# Nanobody design against an Echinicola nuclear transport factor 2 family protein

The target was a nuclear transport factor 2 family protein from Echinicola.

Target sequence: MTEKGKFLKSFNEAFANGDIKTVLDAMTDDVEWVIVGDKTILGKAAVQSELQQMMPKAPLKISLAQIITHGKEAAVSGKIKMKDESLYAFCDTYEFSGFKNPKIKKMVSFVIKVDQTA

Starting nanobody, numbered sequentially along the chain: DVQLVESGGGLVQPGGSLRLSCAASGRTSSIRIMGWFRQAPGKEREFVVAINRRGITHDAVSLEGRFTISRDNAKNTVYLQINSLRPEDTAVYYCASSTISMIMFALDEENYNYWGQGTLVTVSS

The two are predicted to dock like this:
């Protein structure tokens, strides 16, 4: 697993655990978060406000399927099981900042509720 | 800044159906998610169903699809259709609104900014 892959694994685990500080520290000040089909959140302060409003009290049950890295770009796919047993699939794409202490400059989230299948 | 008014509650027989309405007024452009919760006598308030601006819904798994949310964007109103009513559905039903972006988090009542006063549904035995 690449260093960016390890970074993204830790990032998604922090998000699932409600660790807002670790999530924000992974982002640039001018980060762009696109929630596809919903809205675009611009800047770390706006991301902080969004996370504080919606972070769950209990950790999410996350499983990562693929972590793909290439240059300054990456993708992570996986599933999240909610406390009511509903299941969501996601695929997030990432663009990283420069070379020194790379951070997430842009994140695009695709999140879809899925049926439980055998 | 947002006011929510529920209506349509009342007394119904087991097996019946009921349609609740929730009209939003005030600063409605900020609303991204509308949800329904209910509180039965002696129980904690529980999530029923929510809908976002694009019509994507999250239904409580335990309610087995008997509760359907729909929306009329022109009227800033959401509806809750309750079918096959049972005595255990007796509760005060609350409408709530949220500014959060992701429907998956709509099941947590703490994520809702504004709440209606509730409407009572009584299913006779």
């Amino acid at each position: 697993m690449t260093e960016k892959g390890k970074f993204l694994k830790s990032f998604n685990e922090a998000f699932a655990n409600g660790d807002i500080k670790t999530v924000l520290d992974a982002m640039t000040d001018d980060v762009e978060w696109v929630i596809v089909g919903d809205k675009t959140i611009l800047g770390k302060a706006a991301v902080q406000s969004e996370l504080q409003q919606m972070m769950p009290k209990a950790p999410l049950k996350i499983s990562l399927a693929q972590i793909i890295t290439h240059g300054k770009e990456a993708a992570v796919s996986g599933k999240i099981k909610m406390k009511d047993e509903s299941l969501y699939a996601f695929c997030d794409t990432y663009e990283f900042s420069g070379f020194k202490n790379p951070k997430i400059k842009k994140m695009v989230s695709f999140v879809i509720k899925v049926d439980q299948t055998a | 800044d947002v006011q929510l008014v529920e209506s349509g509650g009342g007394l119904v027989q087991p097996g019946g159906s009921l349609r609740l309405s929730c009209a939003a007024s005030g600063r409605t452009s900020s609303i991204r998610i509308m949800g329904w919760f209910r509180q039965a006598p002696g129980k904690e308030r529980e999530f029923v169903v929510a809908i976002n601006r694009r019509g994507i819904t999250h239904d409580a798994v335990s309610l087995e699809g008997r509760f359907t949310i729909s929306r009329d964007n022109a009227k800033n109103t959401v509806y809750l259709q309750i079918n096959s009513l049972r005595p255990e559905d007796t509760a005060v039903y609350y409408c709530a609104s949220s500014t959060i972006s992701m429907i998956m988090f709509a099941l947590d009542e703490e994520n809702y900014n504004y709440w209606g006063q509730g409407t009572l549904v009584t299913v006779s035995s």

All structures and binding outcomes here were predicted by a model, and none was measured.

## CDR3 and the surface around target M54

The first mutant combined M102I and F105V in the binder's CDR3. M102 had rested against target W33, I35, M54 and V111, and F105 against target M54, P56, L60 and M82. Predicted binding appeared to suffer badly, and the starting design remained the incumbent. The model could not place the mutant reliably, perhaps because shorter, beta-branched side chains filled these hydrophobic sites poorly.

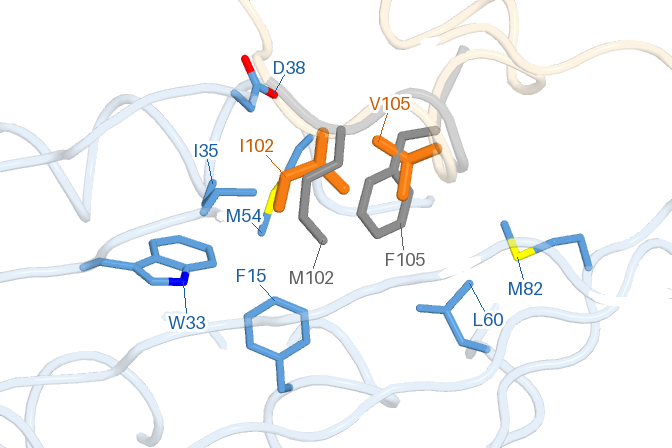
M102I and F105V near target W33, I35, M54, L60 and M82, with old side chains gray, new ones orange and target residues blue. Only one of the repeated predictions is pictured each time, with dashes for its possible hydrogen bonds; the text counts only contacts that most of the models share.

F105D came with N113H, at a binder position that only grazed target Q53. Per the model, the pair probably impaired recognition severely, and it was dropped. No dependable pose emerged. Putting a carboxylate among the nonpolar neighbours of binder F105 was the likelier cause, though neither swap was tested alone.

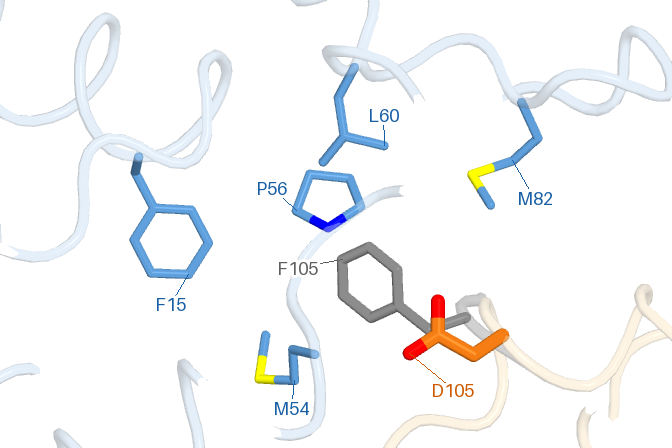
F105D among target F15, M54, P56, L60 and M82.

I100F and S101Q changed adjacent binder residues. I100 had leaned on target Q53 and M54, while S101 hydrogen-bonded to target K39 and E50. The modelled interaction lost much of its strength against the incumbent. With the binding geometry unresolved, crowding by the larger side chains was only a plausible explanation.

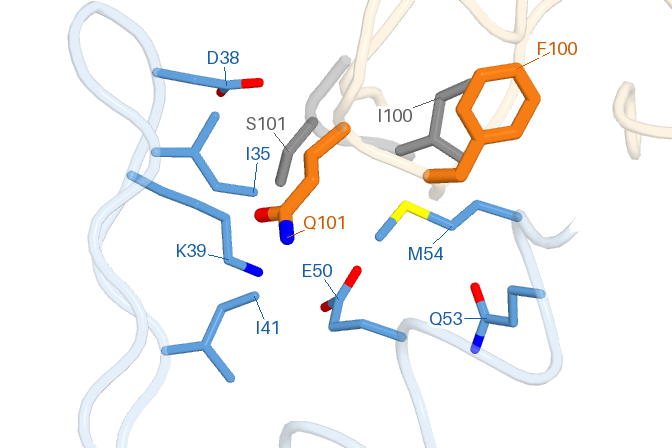
I100F and S101Q beside target K39, E50, Q53 and M54.

## CDR2 and the loop at target G37

R54L replaced a CDR2 arginine that lay against target G37 and hydrogen-bonded to its backbone. Introducing it left predicted affinity about unchanged, and the incumbent stayed. Leucine kept the packing without the hydrogen bond, suggesting that the bond contributed little.

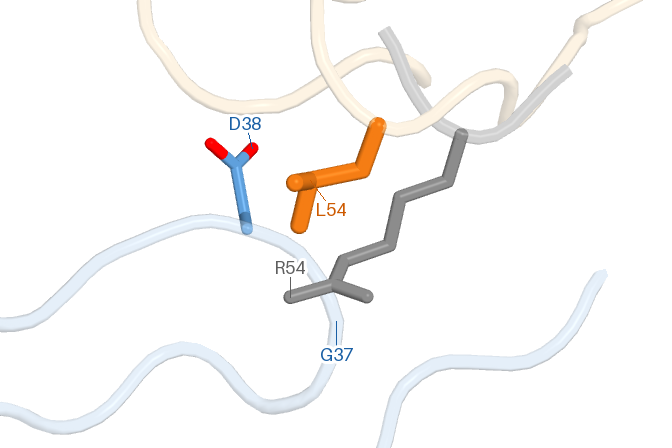
R54L next to target G37 and D38.

R54N changed the same arginine, together with M102L in the binder's contact with target W33, I35, M54 and V111. Against the incumbent, this mutant was computed to be equivalent and was not kept. N54 preserved the bond to target G37, which binder N52 and I56 now contacted too. L102 lost target V111 but held the rest, so leucine seemed a reasonable stand-in for methionine.

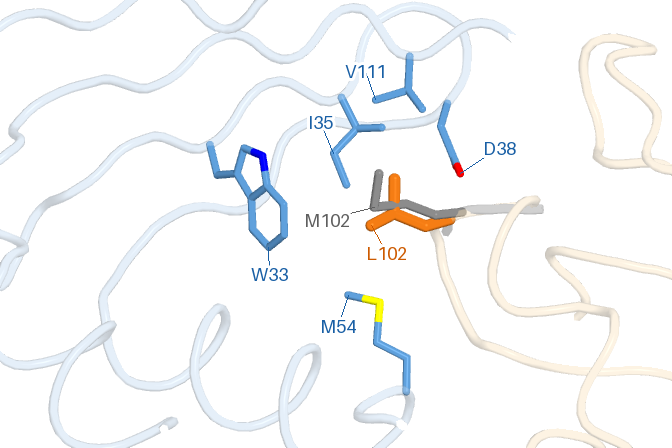
M102L among target W33, I35, D38, M54 and V111.

## CDR3 along the target's helix and strands

I100G and N113P removed binder side chains that had, respectively, covered target Q53 and M54 and brushed Q53. Following these swaps, the complex was predicted to be less stable. G100 scarcely reached the helix, P113 had no lasting contact, and packing lapsed between binder R32 and target K39 and between binder M102 and target V111. Lost bulk or an altered loop shape could have been responsible.

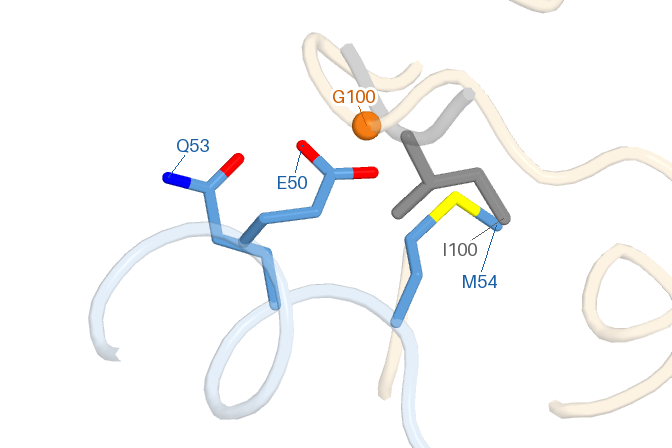
I100G opposite target E50, Q53 and M54.

S101T altered the binder serine bonded to target K39 and E50, and I103D an isoleucine lightly touching target Y88. In the prediction, the pair seemed to hurt binding greatly. The mutant found no trustworthy placement. Branching at binder 101 or a poorly solvated charge at 103 might have explained this.

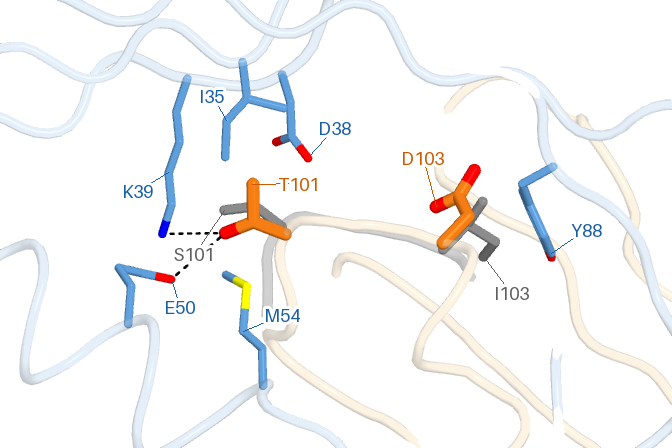
S101T and I103D with target K39, E50, M54 and Y88.

S101F replaced that serine again, while F105Y added a hydroxyl to the binder ring lying on target M54, P56, L60 and M82. According to the model, recognition was probably impaired. F101 spread over target W33, I35, D38, K39, I41, E50 and M54 without serine's hydrogen bonds, and Y105 lost target M82. Binder N111 gained target M54, but binder M102 left target I35. The broader packing apparently did not repay these losses.

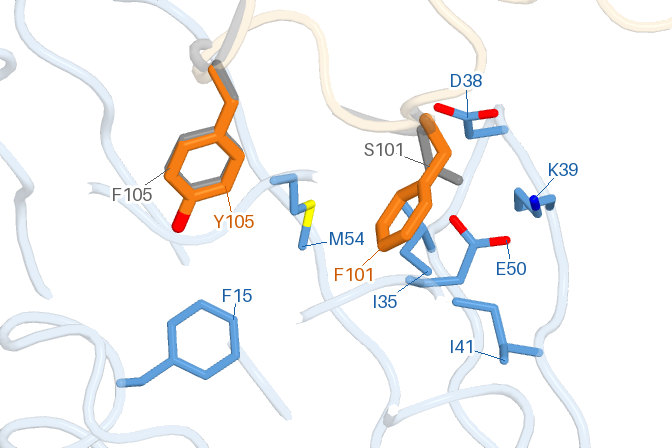
S101F and F105Y near target I35, D38, K39, I41, E50 and M54.

I100L changed the binder's contact with target Q53 and M54, and L107F its contact with target M82 and K83. The modelled interaction kept roughly the incumbent's strength, and neither swap was adopted. Both residues retained their partners, and F107 added target D84. That gain may have been offset as binder M102, D108 and E110 lost contacts with target V111, K83 and K57, respectively.

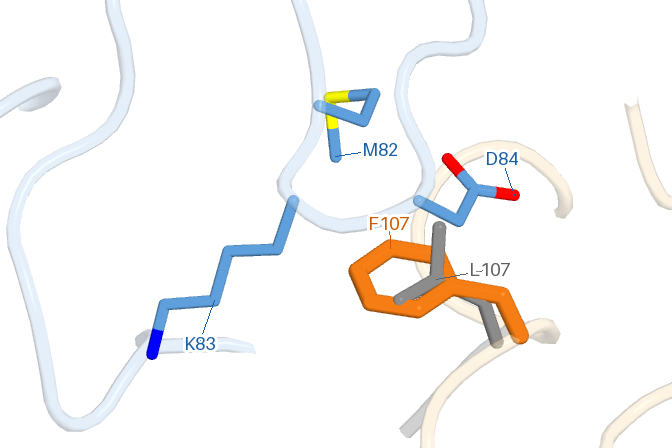
L107F beside target M82, K83 and D84.

N111K lengthened a CDR3 residue that had hardly reached target Q53 and M54. Introducing it increased predicted affinity, and this mutant became the incumbent. K111 hydrogen-bonded to the backbone of target Q53 and M55 and lay along M54. Lysine's reach probably let its amine meet exposed carbonyls at the helix end.

Elsewhere, binder D59 gained a salt bridge to target K113, binder M102 a backbone hydrogen bond to target D38, and binder F105 packing against target M55. Binder S101 lost its bond to target K39, and binder E110 its packing against target K57.

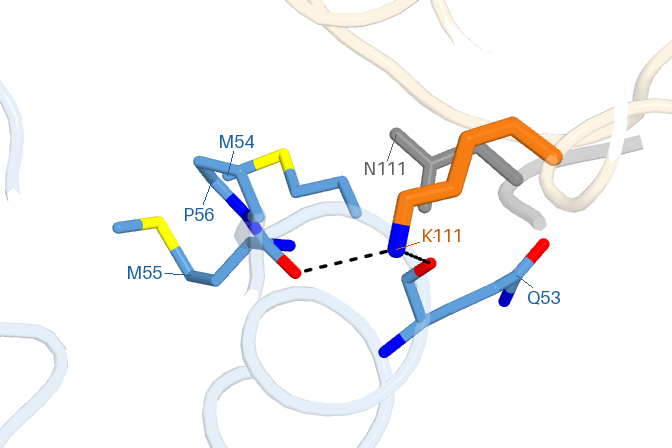
N111K alongside target Q53, M54, M55 and P56.

## CDR1 and the strand at target D38 and K39

R32E reversed a binder charge. The arginine had formed a salt bridge with target D38 and bonded to its backbone, while pressing against the like charge of target K39. Against the incumbent carrying K111, predicted binding was equivalent, and the swap was left behind. E32 paired with target K39 but sat near D38, apparently exchanging one mix of attraction and repulsion for another. Binder S101 regained its bond to target K39.

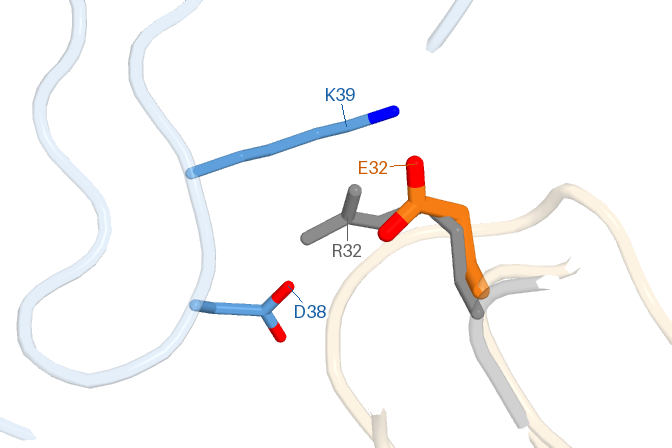
R32E facing target D38 and K39.

R32H replaced that arginine beside target D38 and K39, and I103V trimmed the binder residue grazing target Y88. Following both swaps, the computed complex was more stable, and they joined K111 in the incumbent. H32 packed against target D38 and hydrogen-bonded to it, while V103 stayed peripheral. Binder N52 and S101 gained bonds to target D38 and K39, respectively, though packing was lost at target W33, M82 and M54. A largely neutral histidine may have suited the mixed charges, but its share could not be separated from valine's.

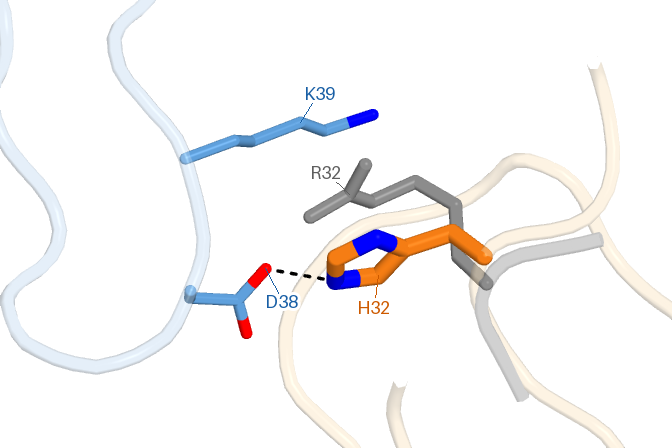
R32H facing target D38 and K39.

## CDR2 and CDR3 around target I35 and G37

N52S shortened a CDR2 residue bonded to target D38 and the G37 backbone. It came with M102F, where the binder's methionine touched target I35, M54 and V111 and bonded through its backbone to D38. Predicted binding seemed to suffer, so the incumbent stood. S52 kept only target D38, while F102 gained target W33 but lost V111 and the backbone bond. Binder F105, L107 and K111 also shed contacts, suggesting that the ring displaced CDR3.

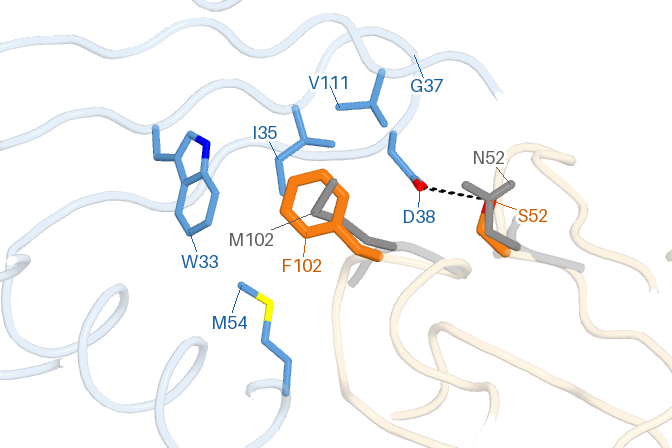
N52S and M102F among target W33, I35, G37, D38, M54 and V111.

M102F was then paired with I56R, at a CDR2 position just brushing target G37. Per the model, this probably impaired recognition. R56 bonded to the backbone of target V36, and binder E110 formed a salt bridge with target K57. F102 kept target V111 this time but again lost the bond to D38. In both F102 mutants, binder F105 left target M55 and binder K111 lost its bond to target Q53, implicating the ring without isolating it.

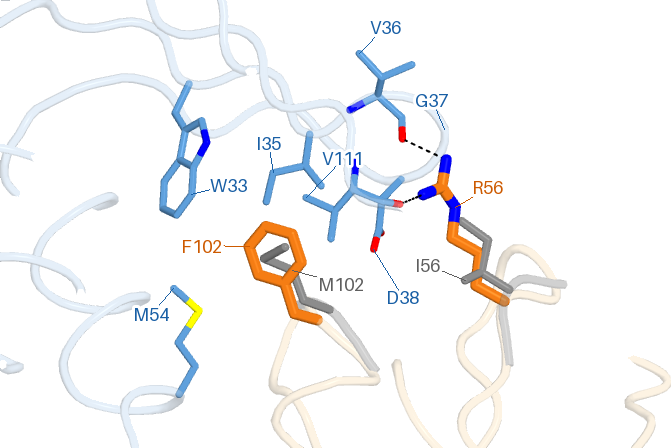
I56R and M102F among target W33, I35, V36, G37, D38 and M54.

R54G removed the binder side chain resting on target G37, and M102L replaced the methionine against target I35, M54 and V111. The predicted interaction gained strength over the incumbent, and both swaps were kept. G54 made only faint contact, while L102 preserved the packing and the backbone bond to target D38. Target K39 gained packing from binder H32 and lost its bond to binder S101. These contacts did not explain the gain, and M102L had earlier been neutral alongside R54N.

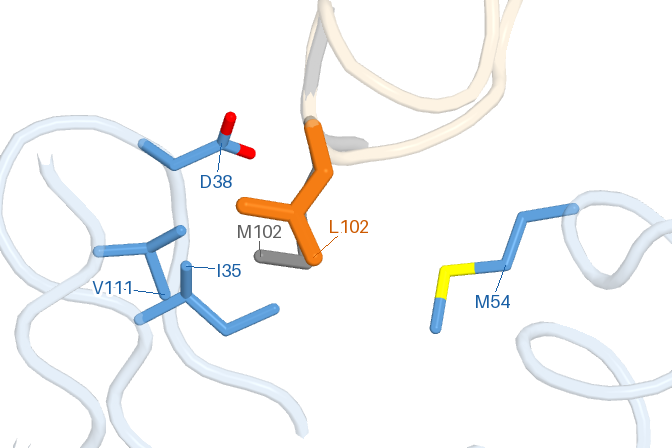
M102L with target I35, D38, M54 and V111.

## The whole interface

The best design carried R32H, R54G, M102L, I103V and N111K. It was predicted to bind far better than the start, with a confidently modelled interface.

Final sequence: DVQLVESGGGLVQPGGSLRLSCAASGRTSSIHIMGWFRQAPGKEREFVVAINRGGITHDAVSLEGRFTISRDNAKNTVYLQINSLRPEDTAVYYCASSTISLVMFALDEEKYNYWGQGTLVTVSS

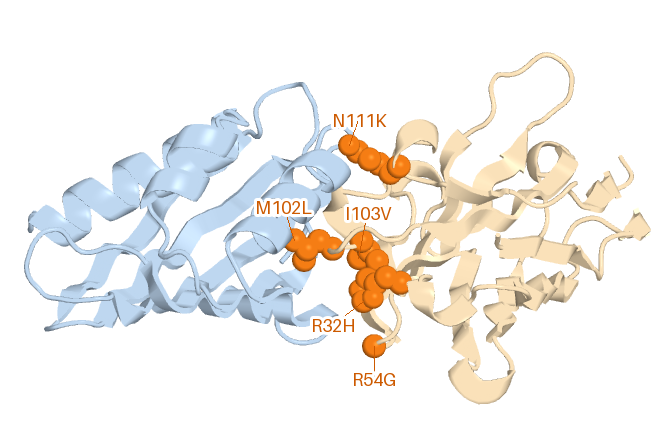
The final complex, with the target pale blue, the binder pale orange and side chains differing from the start as orange spheres.

The predictions favored a hydrophobic CDR3 core: binder I100 on the target's helix, leucine or methionine at binder 102 against target I35 and M54, and binder F105 among target M54, P56, L60 and M82. Binder M104, never varied, covered target I80, M82 and Y88. Around that core they favored a small serine at binder 101 for target E50, and a long hydrogen-bond donor at binder 111, where lysine was the only swap to help alone. Binder H32 and N52 offered polar partners to target D38, while binder 54 needed no large side chain.

The predictions disfavored mutants with acids at binder 103 or 105, larger residues at 101, isoleucine or phenylalanine at 102, glycine or phenylalanine at 100, or valine or tyrosine at 105. All of those cautions came from paired swaps, so the blame for any one residue remained an inference.